The binder covers a face of the β-sheet of bacterial small ribosomal subunit protein bS6, where hydrophobic side chains lie among charged ones. The binder's fourth helix rests on this face, and its fourth strand runs alongside a target strand.

Target sequence: MRRYETIFIVRPNIAEDEIEAITGKATATIEGDGGIIFRINNWGLKKLAYLIKKESQGYYVYVDYAGVPASVAEIERIFRIDDRVLKYLTVKLSDSCDPEKVKEQLANAEPEAVPDDENIEDEESETANEE

Starting binder: QDEYEEYYKKYAGKYPEELYDKEYSRLSLEELKEKLGLSLYNIEQIKKELQINFINGGEPEIIFNYKNYEVRANIYFDEDDGLFSIVAYVRKLQ

The predicted pose of the binder on its target:
Amino acid sequence: MRRYETIFIVRPNIAEDEIEAITGKATATIEGDGGIIFRINNWGLKKLAYLIKKESQGYYVYVDYAGVPASVAEIERIFRIDDRVLKYLTVKLSDSCDPEKVKEQLANAEPEAVPDDENIEDEESETANEE
Amino acid sequence: QDEYEEYYKKYAGKYPEELYDKEYSRLSLEELKEKLGLSLYNIEQIKKELQINFINGGEPEIIFNYKNYEVRANIYFDEDDGLFSIVAYVRKLQ
């Protein structure tokens, strides 16, 4: 199997359970073809560089997986016909993937307090260390 | 979708690997991580920035220095899969 990452962007007003349903269709396709899902990260709402289908924002979903080219073609077809999906991009990371080594690498790479989905209070001034 | 095809046509056959081979070493992201001693977090940030830039119609390249190296990370179209892939070009500064 090959290693892939897929990002897709969902309309900003879509409920979380609908986003999970869209994601679930993709992961079910991958797993149905014998693939393995390593990570699903909801990167959240972000401003778009330009309007896409009249939206100025989109909700970004990231999927890291092992799979086959046919699975990639099918999930992209699903995204292409779904009006809730603004855009998608798949990148191949390697032609060959050892799922056990990938899981080990991800487990050993404890996140260094990634700030983009934790401290979301959005207080621009750090009043705690105000002079 | 149409933006991906337009972007591909613009860059198809214009990726000068021969020039990079003479000045830069061509590495996968895994090879880059090993050679430069990058953390997985560093690699994840490189991938995230490249993919976000490209999906938004921006440049499929980021350029940065790390230790004594210049790194050029790129998204390119892999004709074998009909999909995009990531490659790094690295040269030692000095």
């Amino acid at each position: 199997m090959r290693r892939y990452e897929t990002i897709f962007i969902v309309r900003p007003n879509i409920a979380e359970d609908e986003i999970e349903a869209i994601t679930g269709k993709a992961t079910a396709t991958i797993e149905g073809d014998g693939g393995i899902i390593f990570r699903i990260n909801n990167w959240g709402l972000k401003k778009l560089a330009y309007l896409i289908k009249k939206e100025s924002q989109g909700y970004y979903v990231y999927v890291d997986y092992a799979g086959v080219p046919a699975s990639v073609a099918e999930i992209e077809r699903i995204f292409r016909i779904d009006d809730r999906v603004l855009k998608y991009l798949t990148v191949k990371l390697s032609d060959s993937c050892d799922p056990e080594k990938v899981k080990e690498q991800l487990a050993n790479a404890e996140p260094e307090a990634v700030p983009d989905d934790e401290n979301i209070e959005d207080e621009e001034s750090e009043t705690a260390n105000e002079e | 979708q149409d933006e991906y095809e337009e972007y591909y046509k613009k860059y198809a056959g214009k990726y000068p690997e021969e020039l990079y081979d003479k000045e830069y070493s061509r590495l996968s992201l895994e090879e880059l991580k090993e050679k430069l001693g990058l953390s997985l977090y560093n690699i994840e940030q490189i991938k995230k920035e490249l993919q976000i830039n490209f999906i938004n119609g921006g440049e499929p390249e980021i350029i940065f220095n790390y230790k004594n190296y210049e790194v050029r990370a790129n998204i390119y179209f892999d004709e074998d899969d009909g999909l995009f892939s990531i490659v790094a070009y690295v040269r030692k500064l000095q």

All structures and changes in binding are computed predictions, unconfirmed by measurement. Each design makes substitutions in the parent, the best binder so far.

## Design 1

Q: What comes of changing glutamine 51 to serine, leucine 83 to threonine and serine 85 to arginine?

A: The predicted effect is positive, and this becomes the parent. On the strand, Arg85 trades a hydrogen bond to target Lys92's backbone for packing against that residue and a salt bridge to target Asp95. The smaller Ser51 and Thr83 give up most of their predecessors' contacts. No single substitution can be credited.

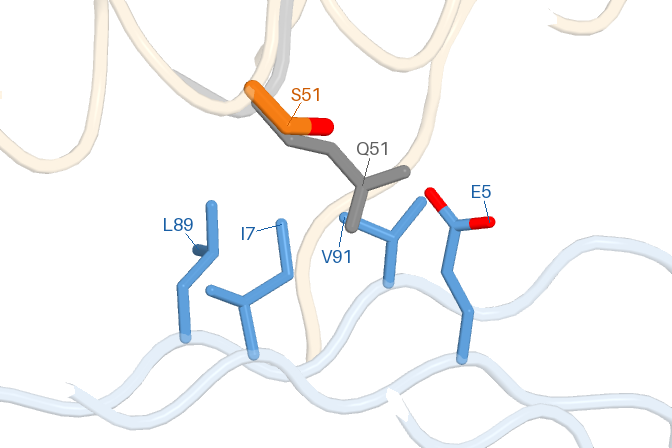
Glutamine 51 to serine, old side chain gray and new orange, with target Glu5, Ile7, Leu89 and Val91 in blue. Each close-up shows one of several predicted models, with close polar atoms joined by dashes; the description keeps to bonds found in a majority of the models.

## Design 2

Q: How do isoleucine 55 to tyrosine and phenylalanine 84 to isoleucine fare?

A: They are predicted to be very harmful, with no reliable placement on the target. The helix's Ile55 had nestled among target Ile7, Ile9, Lys87, Tyr88 and Leu89, while Phe84 covered target Leu89 and Val91. Either replacement might fit this largely hydrophobic patch poorly.

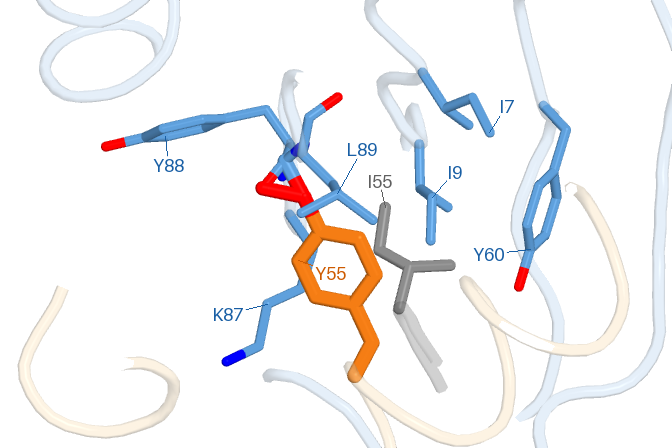
Isoleucine 55 to tyrosine near target Ile7, Ile9 and Leu89.

## Design 3

Q: What about arginine 85 to aspartate?

A: This is predicted to be harmful. The salt bridge switches from target Asp95 to target Lys92, and binder Lys47 loses its bridge to target Glu5. An extra negative charge near Asp95 may be unwelcome.

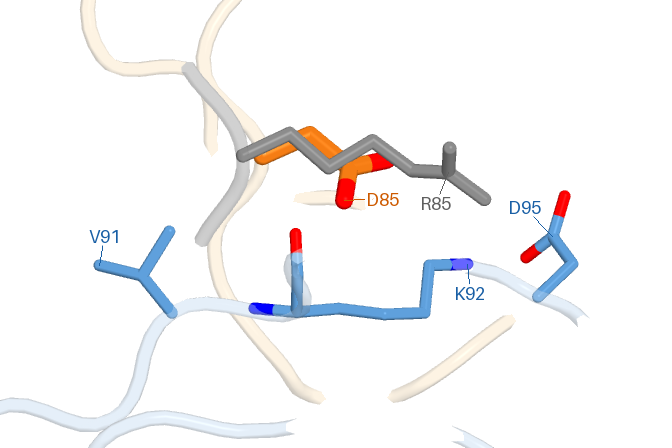
Arginine 85 to aspartate beside target Lys92 and Asp95.

## Design 4

Q: What follows from glutamate 44 to alanine with isoleucine 55 to histidine?

A: The predicted effect is strongly negative, and no dependable complex emerges. Alanine cannot keep Glu44's salt bridge to target Arg39, and histidine brings polarity to a hydrophobic site. Either could be responsible.

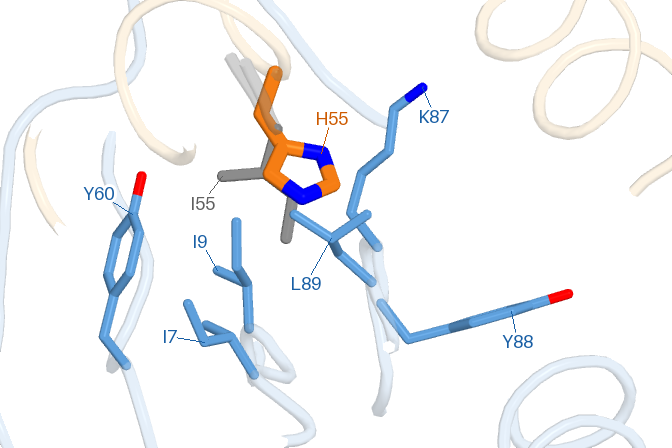
Isoleucine 55 to histidine, overlaid on the parent's pose, near target Ile7, Ile9 and Leu89.

## Design 5

Q: How does phenylalanine 54 to methionine compare?

A: It is predicted to be helpful and is carried forward. Both side chains reach from the helix to target Leu89, but flexible methionine may let the helix settle better. Binder Asn56 now meets target Leu48 and hydrogen-bonds to target Ala49's backbone.

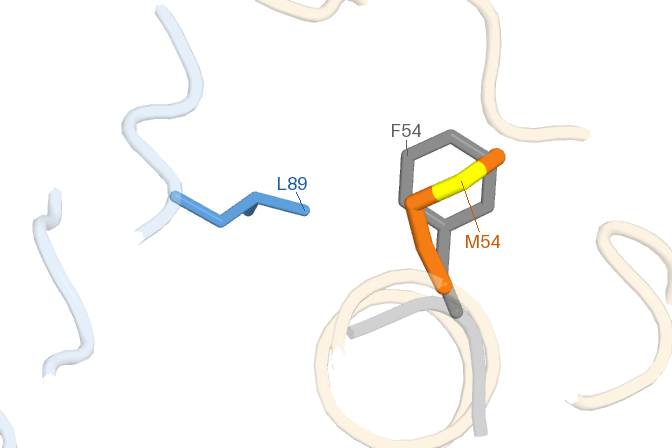
Phenylalanine 54 to methionine beside target Leu89.

## Design 6

Q: What does aspartate 81 to tyrosine do?

A: It is predicted to be highly damaging. This loop residue exchanges its salt bridge with target Lys92 for packing and a hydrogen bond with target Arg2. The binder shifts and its Asn56 loses hold of target Leu48 and Ala49, suggesting that the bridge helps position it.

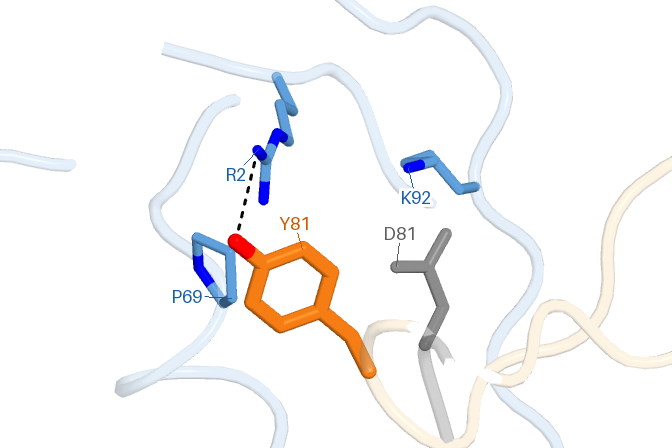
Aspartate 81 to tyrosine near target Arg2 and Lys92.

## Design 7

Q: What happens with glutamine 45 to glutamate, asparagine 56 to glycine and glutamate 70 to aspartate?

A: The predicted effect is negative. Gly56 bonds to target Ala49 through its backbone, but packing against target Leu48 and Ala49 disappears and the binder moves. Binder positions 45 and 70 make no lasting contact, so glycine is the likeliest cause, though untested alone.

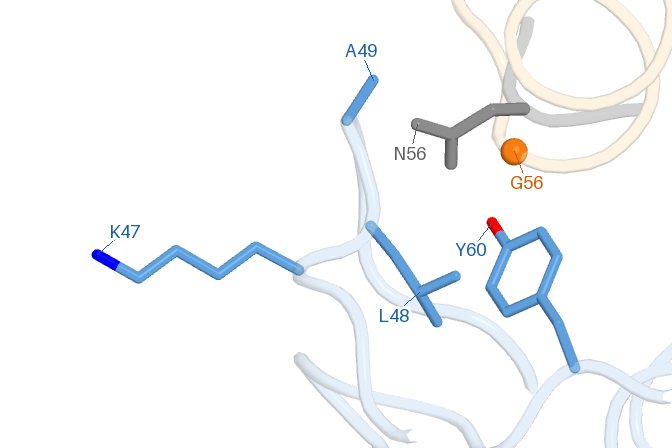
Asparagine 56 to glycine beside target Leu48 and Ala49.

## Design 8

Q: How do glutamate 44 to tyrosine and glycine 57 to serine fare?

A: The pair is predicted to be advantageous, giving a new parent. In place of a salt bridge to target Arg39, Tyr44 lies against target Arg39, Trp43 and Tyr62 and hydrogen-bonds to target Asn41 and Trp43. Ser57 only grazes the target, so tyrosine probably contributes more, though the two are not separated.

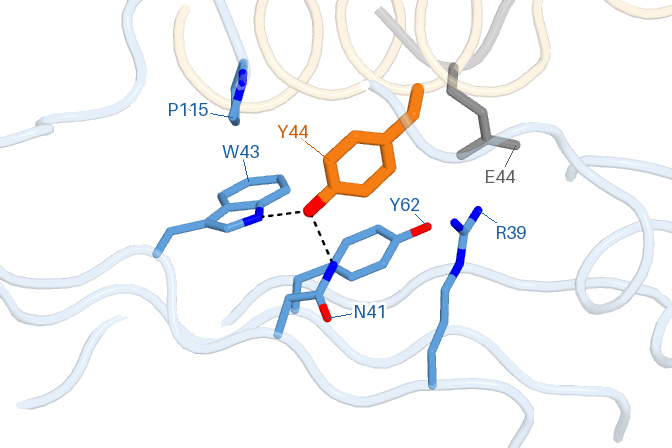
Glutamate 44 to tyrosine among target Arg39, Asn41, Trp43 and Tyr62.

## Design 9

Q: What about tyrosine 44 to glutamate, asparagine 56 to serine and phenylalanine 84 to tyrosine?

A: Together they are predicted to be very harmful. Tyr84 preserves phenylalanine's contacts, but Glu44 offers only the old salt bridge, Ser56 scarcely reaches the target, and the binder shifts. The losses along the helix seem the likelier cause.

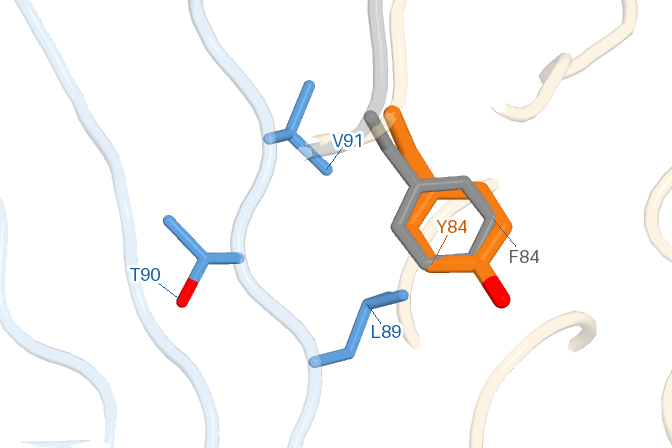
Phenylalanine 84 to tyrosine beside target Leu89, Thr90 and Val91.

## Design 10

Q: What comes of tyrosine 8 to phenylalanine, isoleucine 75 to alanine and phenylalanine 84 to glycine?

A: A strongly negative effect is predicted. In the first helix, Phe8 lacks the hydroxyl that bonded to target Tyr88's backbone. Gly84 keeps the strand pairing, but neither it nor Ala75 covers target Leu89 and Val91. Each loss may contribute.

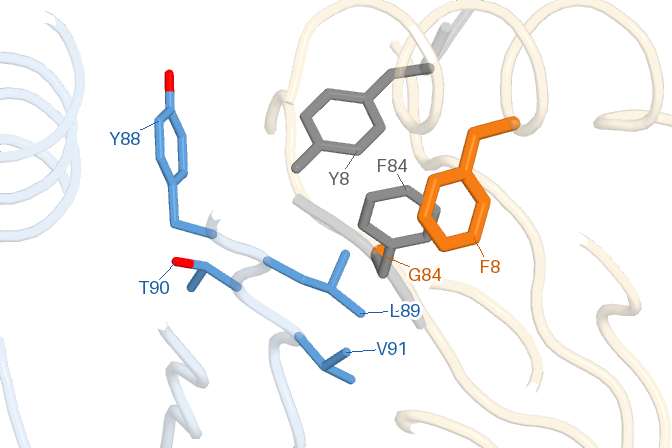
Phenylalanine 84 to glycine and tyrosine 8 to phenylalanine near target Tyr88, Leu89 and Val91.

## Design 11

Q: How do leucine 40 to tryptophan, tyrosine 44 to phenylalanine and phenylalanine 84 to leucine compare?

A: This set is predicted to be severely damaging. Trp40 keeps leucine's partners, but Phe44 leaves tyrosine's site for target Gln105, Leu106 and Ala109, hinting that the hydroxyl held the ring in place. Leu84 also loses a backbone hydrogen bond to target Thr90.

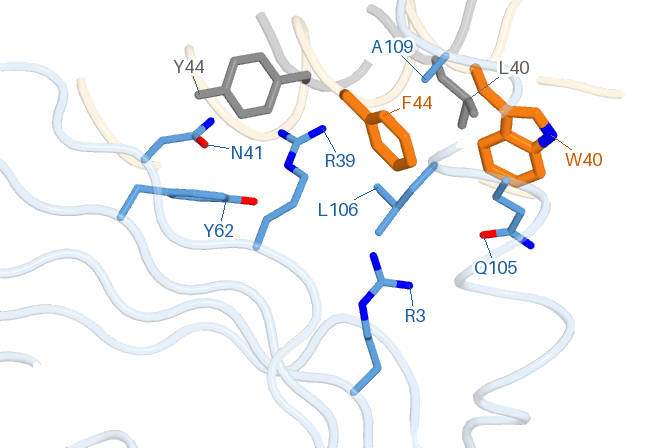
Tyrosine 44 to phenylalanine and leucine 40 to tryptophan near target Arg39, Asn41, Gln105 and Ala109.

## Design 12

Q: What does leucine 40 to phenylalanine do?

A: It is predicted to be harmless but brings no clear gain, so the parent stays. The ring keeps contact with target Ala109 and swaps target Gln105 for Arg39 and Leu106, apparently an even trade.

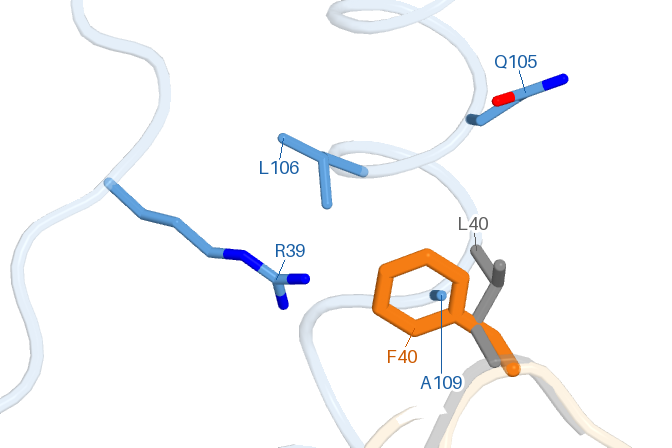
Leucine 40 to phenylalanine near target Arg39, Gln105, Leu106 and Ala109.

## Design 13

Q: What follows from tyrosine 7 to phenylalanine, isoleucine 55 to arginine and phenylalanine 84 to tyrosine?

A: The predicted effect is strongly negative, leaving the binder's placement uncertain. Binder Tyr7 and Ile55 had both touched target Lys87. Arginine's charge, near that lysine and hydrophobic neighbours, is a plausible cause but is not isolated.

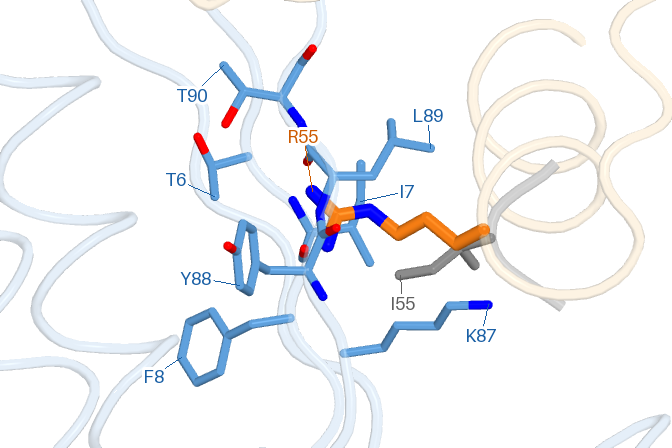
Isoleucine 55 to arginine, overlaid on the parent's pose, near target Ile7, Lys87 and Leu89.

## Design 14

Q: What happens with tyrosine 7 to aspartate and serine 51 to tryptophan?

A: They are predicted to be very harmful. Asp7 lets go of target Lys87. Where serine met only target Ile7, Trp51 also reaches target Glu5, Trp43, Leu89 and others. Its bulk may crowd the interface, or the loss at position 7 may dominate.

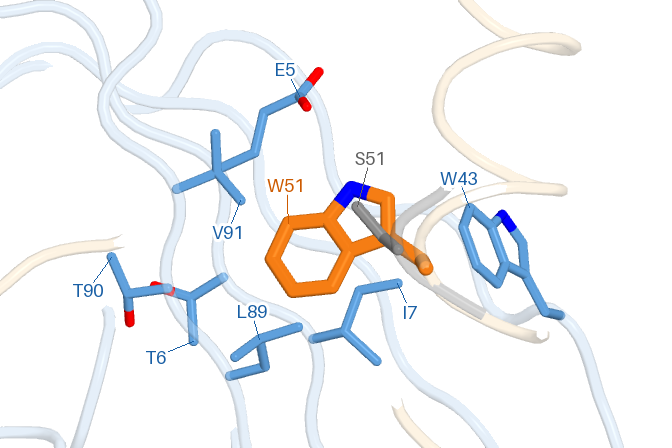
Serine 51 to tryptophan among target Glu5, Ile7, Trp43 and Leu89.

## Design 15

Q: What about methionine 54 to asparagine, serine 57 to lysine and aspartate 81 to glutamine?

A: The combination is predicted to be highly damaging and yields no trustworthy complex. Asparagine is a polar replacement beside target Leu89, glutamine cannot form the salt bridge to target Lys92, and lysine adds bulk and charge. Their separate effects are unknown.

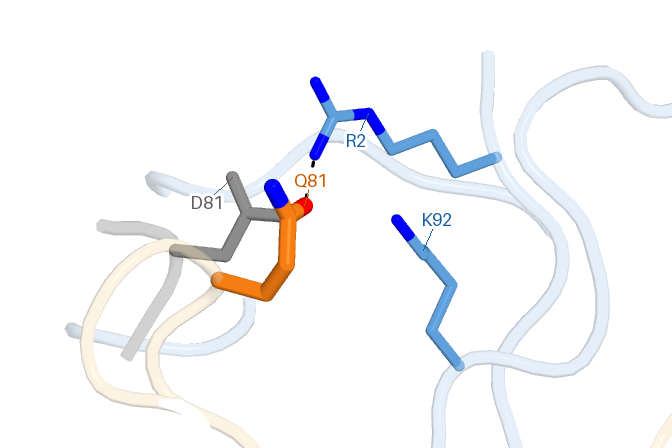
Aspartate 81 to glutamine near target Arg2 and Lys92.

## Design 16

Q: How does lysine 47 to isoleucine fare?

A: It is predicted to be harmful. Isoleucine still rests against target Glu5 and Leu93 but forfeits the salt bridge to Glu5, and the binder shifts. That charge pair probably helps align the helix.

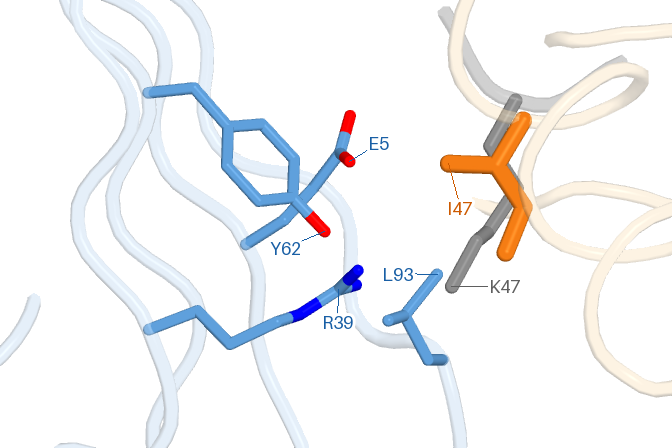
Lysine 47 to isoleucine near target Glu5, Arg39 and Leu93.

## Design 17

Q: What does isoleucine 52 to tryptophan do?

A: Its predicted effect is strongly negative. Trp52 retains contact with target Lys46 and Tyr60, but both it and binder Tyr44 stop packing against target Trp43. The large ring may disrupt the helix's fit there.

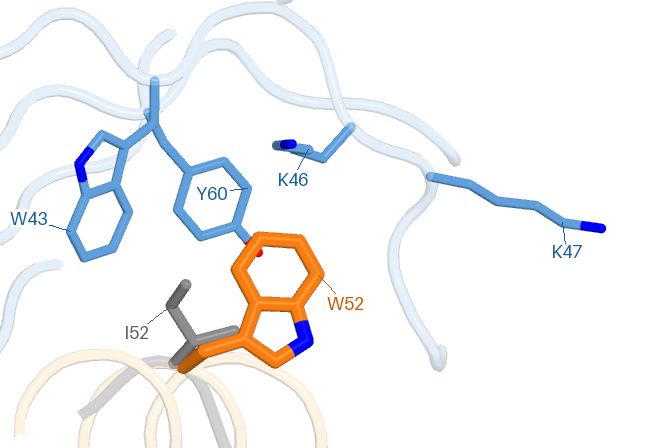
Isoleucine 52 to tryptophan near target Trp43, Lys46 and Tyr60.

## What the target wants

Design 8 is the best overall and is predicted to be far better than the start. It carries Tyr44, Ser51, Met54, Ser57, Thr83 and Arg85.

Final binder: QDEYEEYYKKYAGKYPEELYDKEYSRLSLEELKEKLGLSLYNIYQIKKELSINMINSGEPEIIFNYKNYEVRANIYFDEDDGTFRIVAYVRKLQ

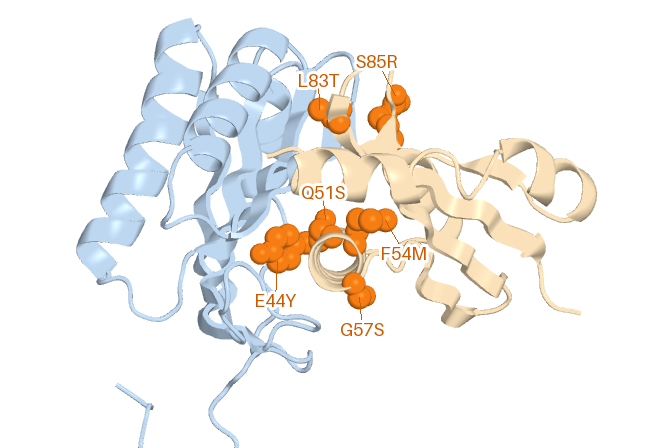
The final complex, target pale blue and binder pale orange, with substituted side chains as orange spheres.

Along the binder's helix, the predictions favor moderately sized hydrophobic side chains: Ile52 against target Trp43, Met54 against target Leu89, and Ile55 between target Ile9 and Leu89. Around these, they favor Tyr44 with both ring and hydroxyl, positive Lys47 opposite target Glu5, and Asn56 bonding to target Ala49. Position 51 accommodates a small serine, and position 40 accepts leucine or phenylalanine.

On the binder's strand and preceding loop, they favor Phe84 covering target Leu89 and Val91 while its backbone pairs with target Thr90 and Lys92, negative Asp81 opposite that lysine, and arginine over aspartate at 85.

They argue against tryptophan at 52 and against removing the charges at 47 and 81. Bulky or polar residues at 55, tryptophan at 51 and smaller residues at 56 or 84 also look best avoided, although that evidence comes only from combined substitutions.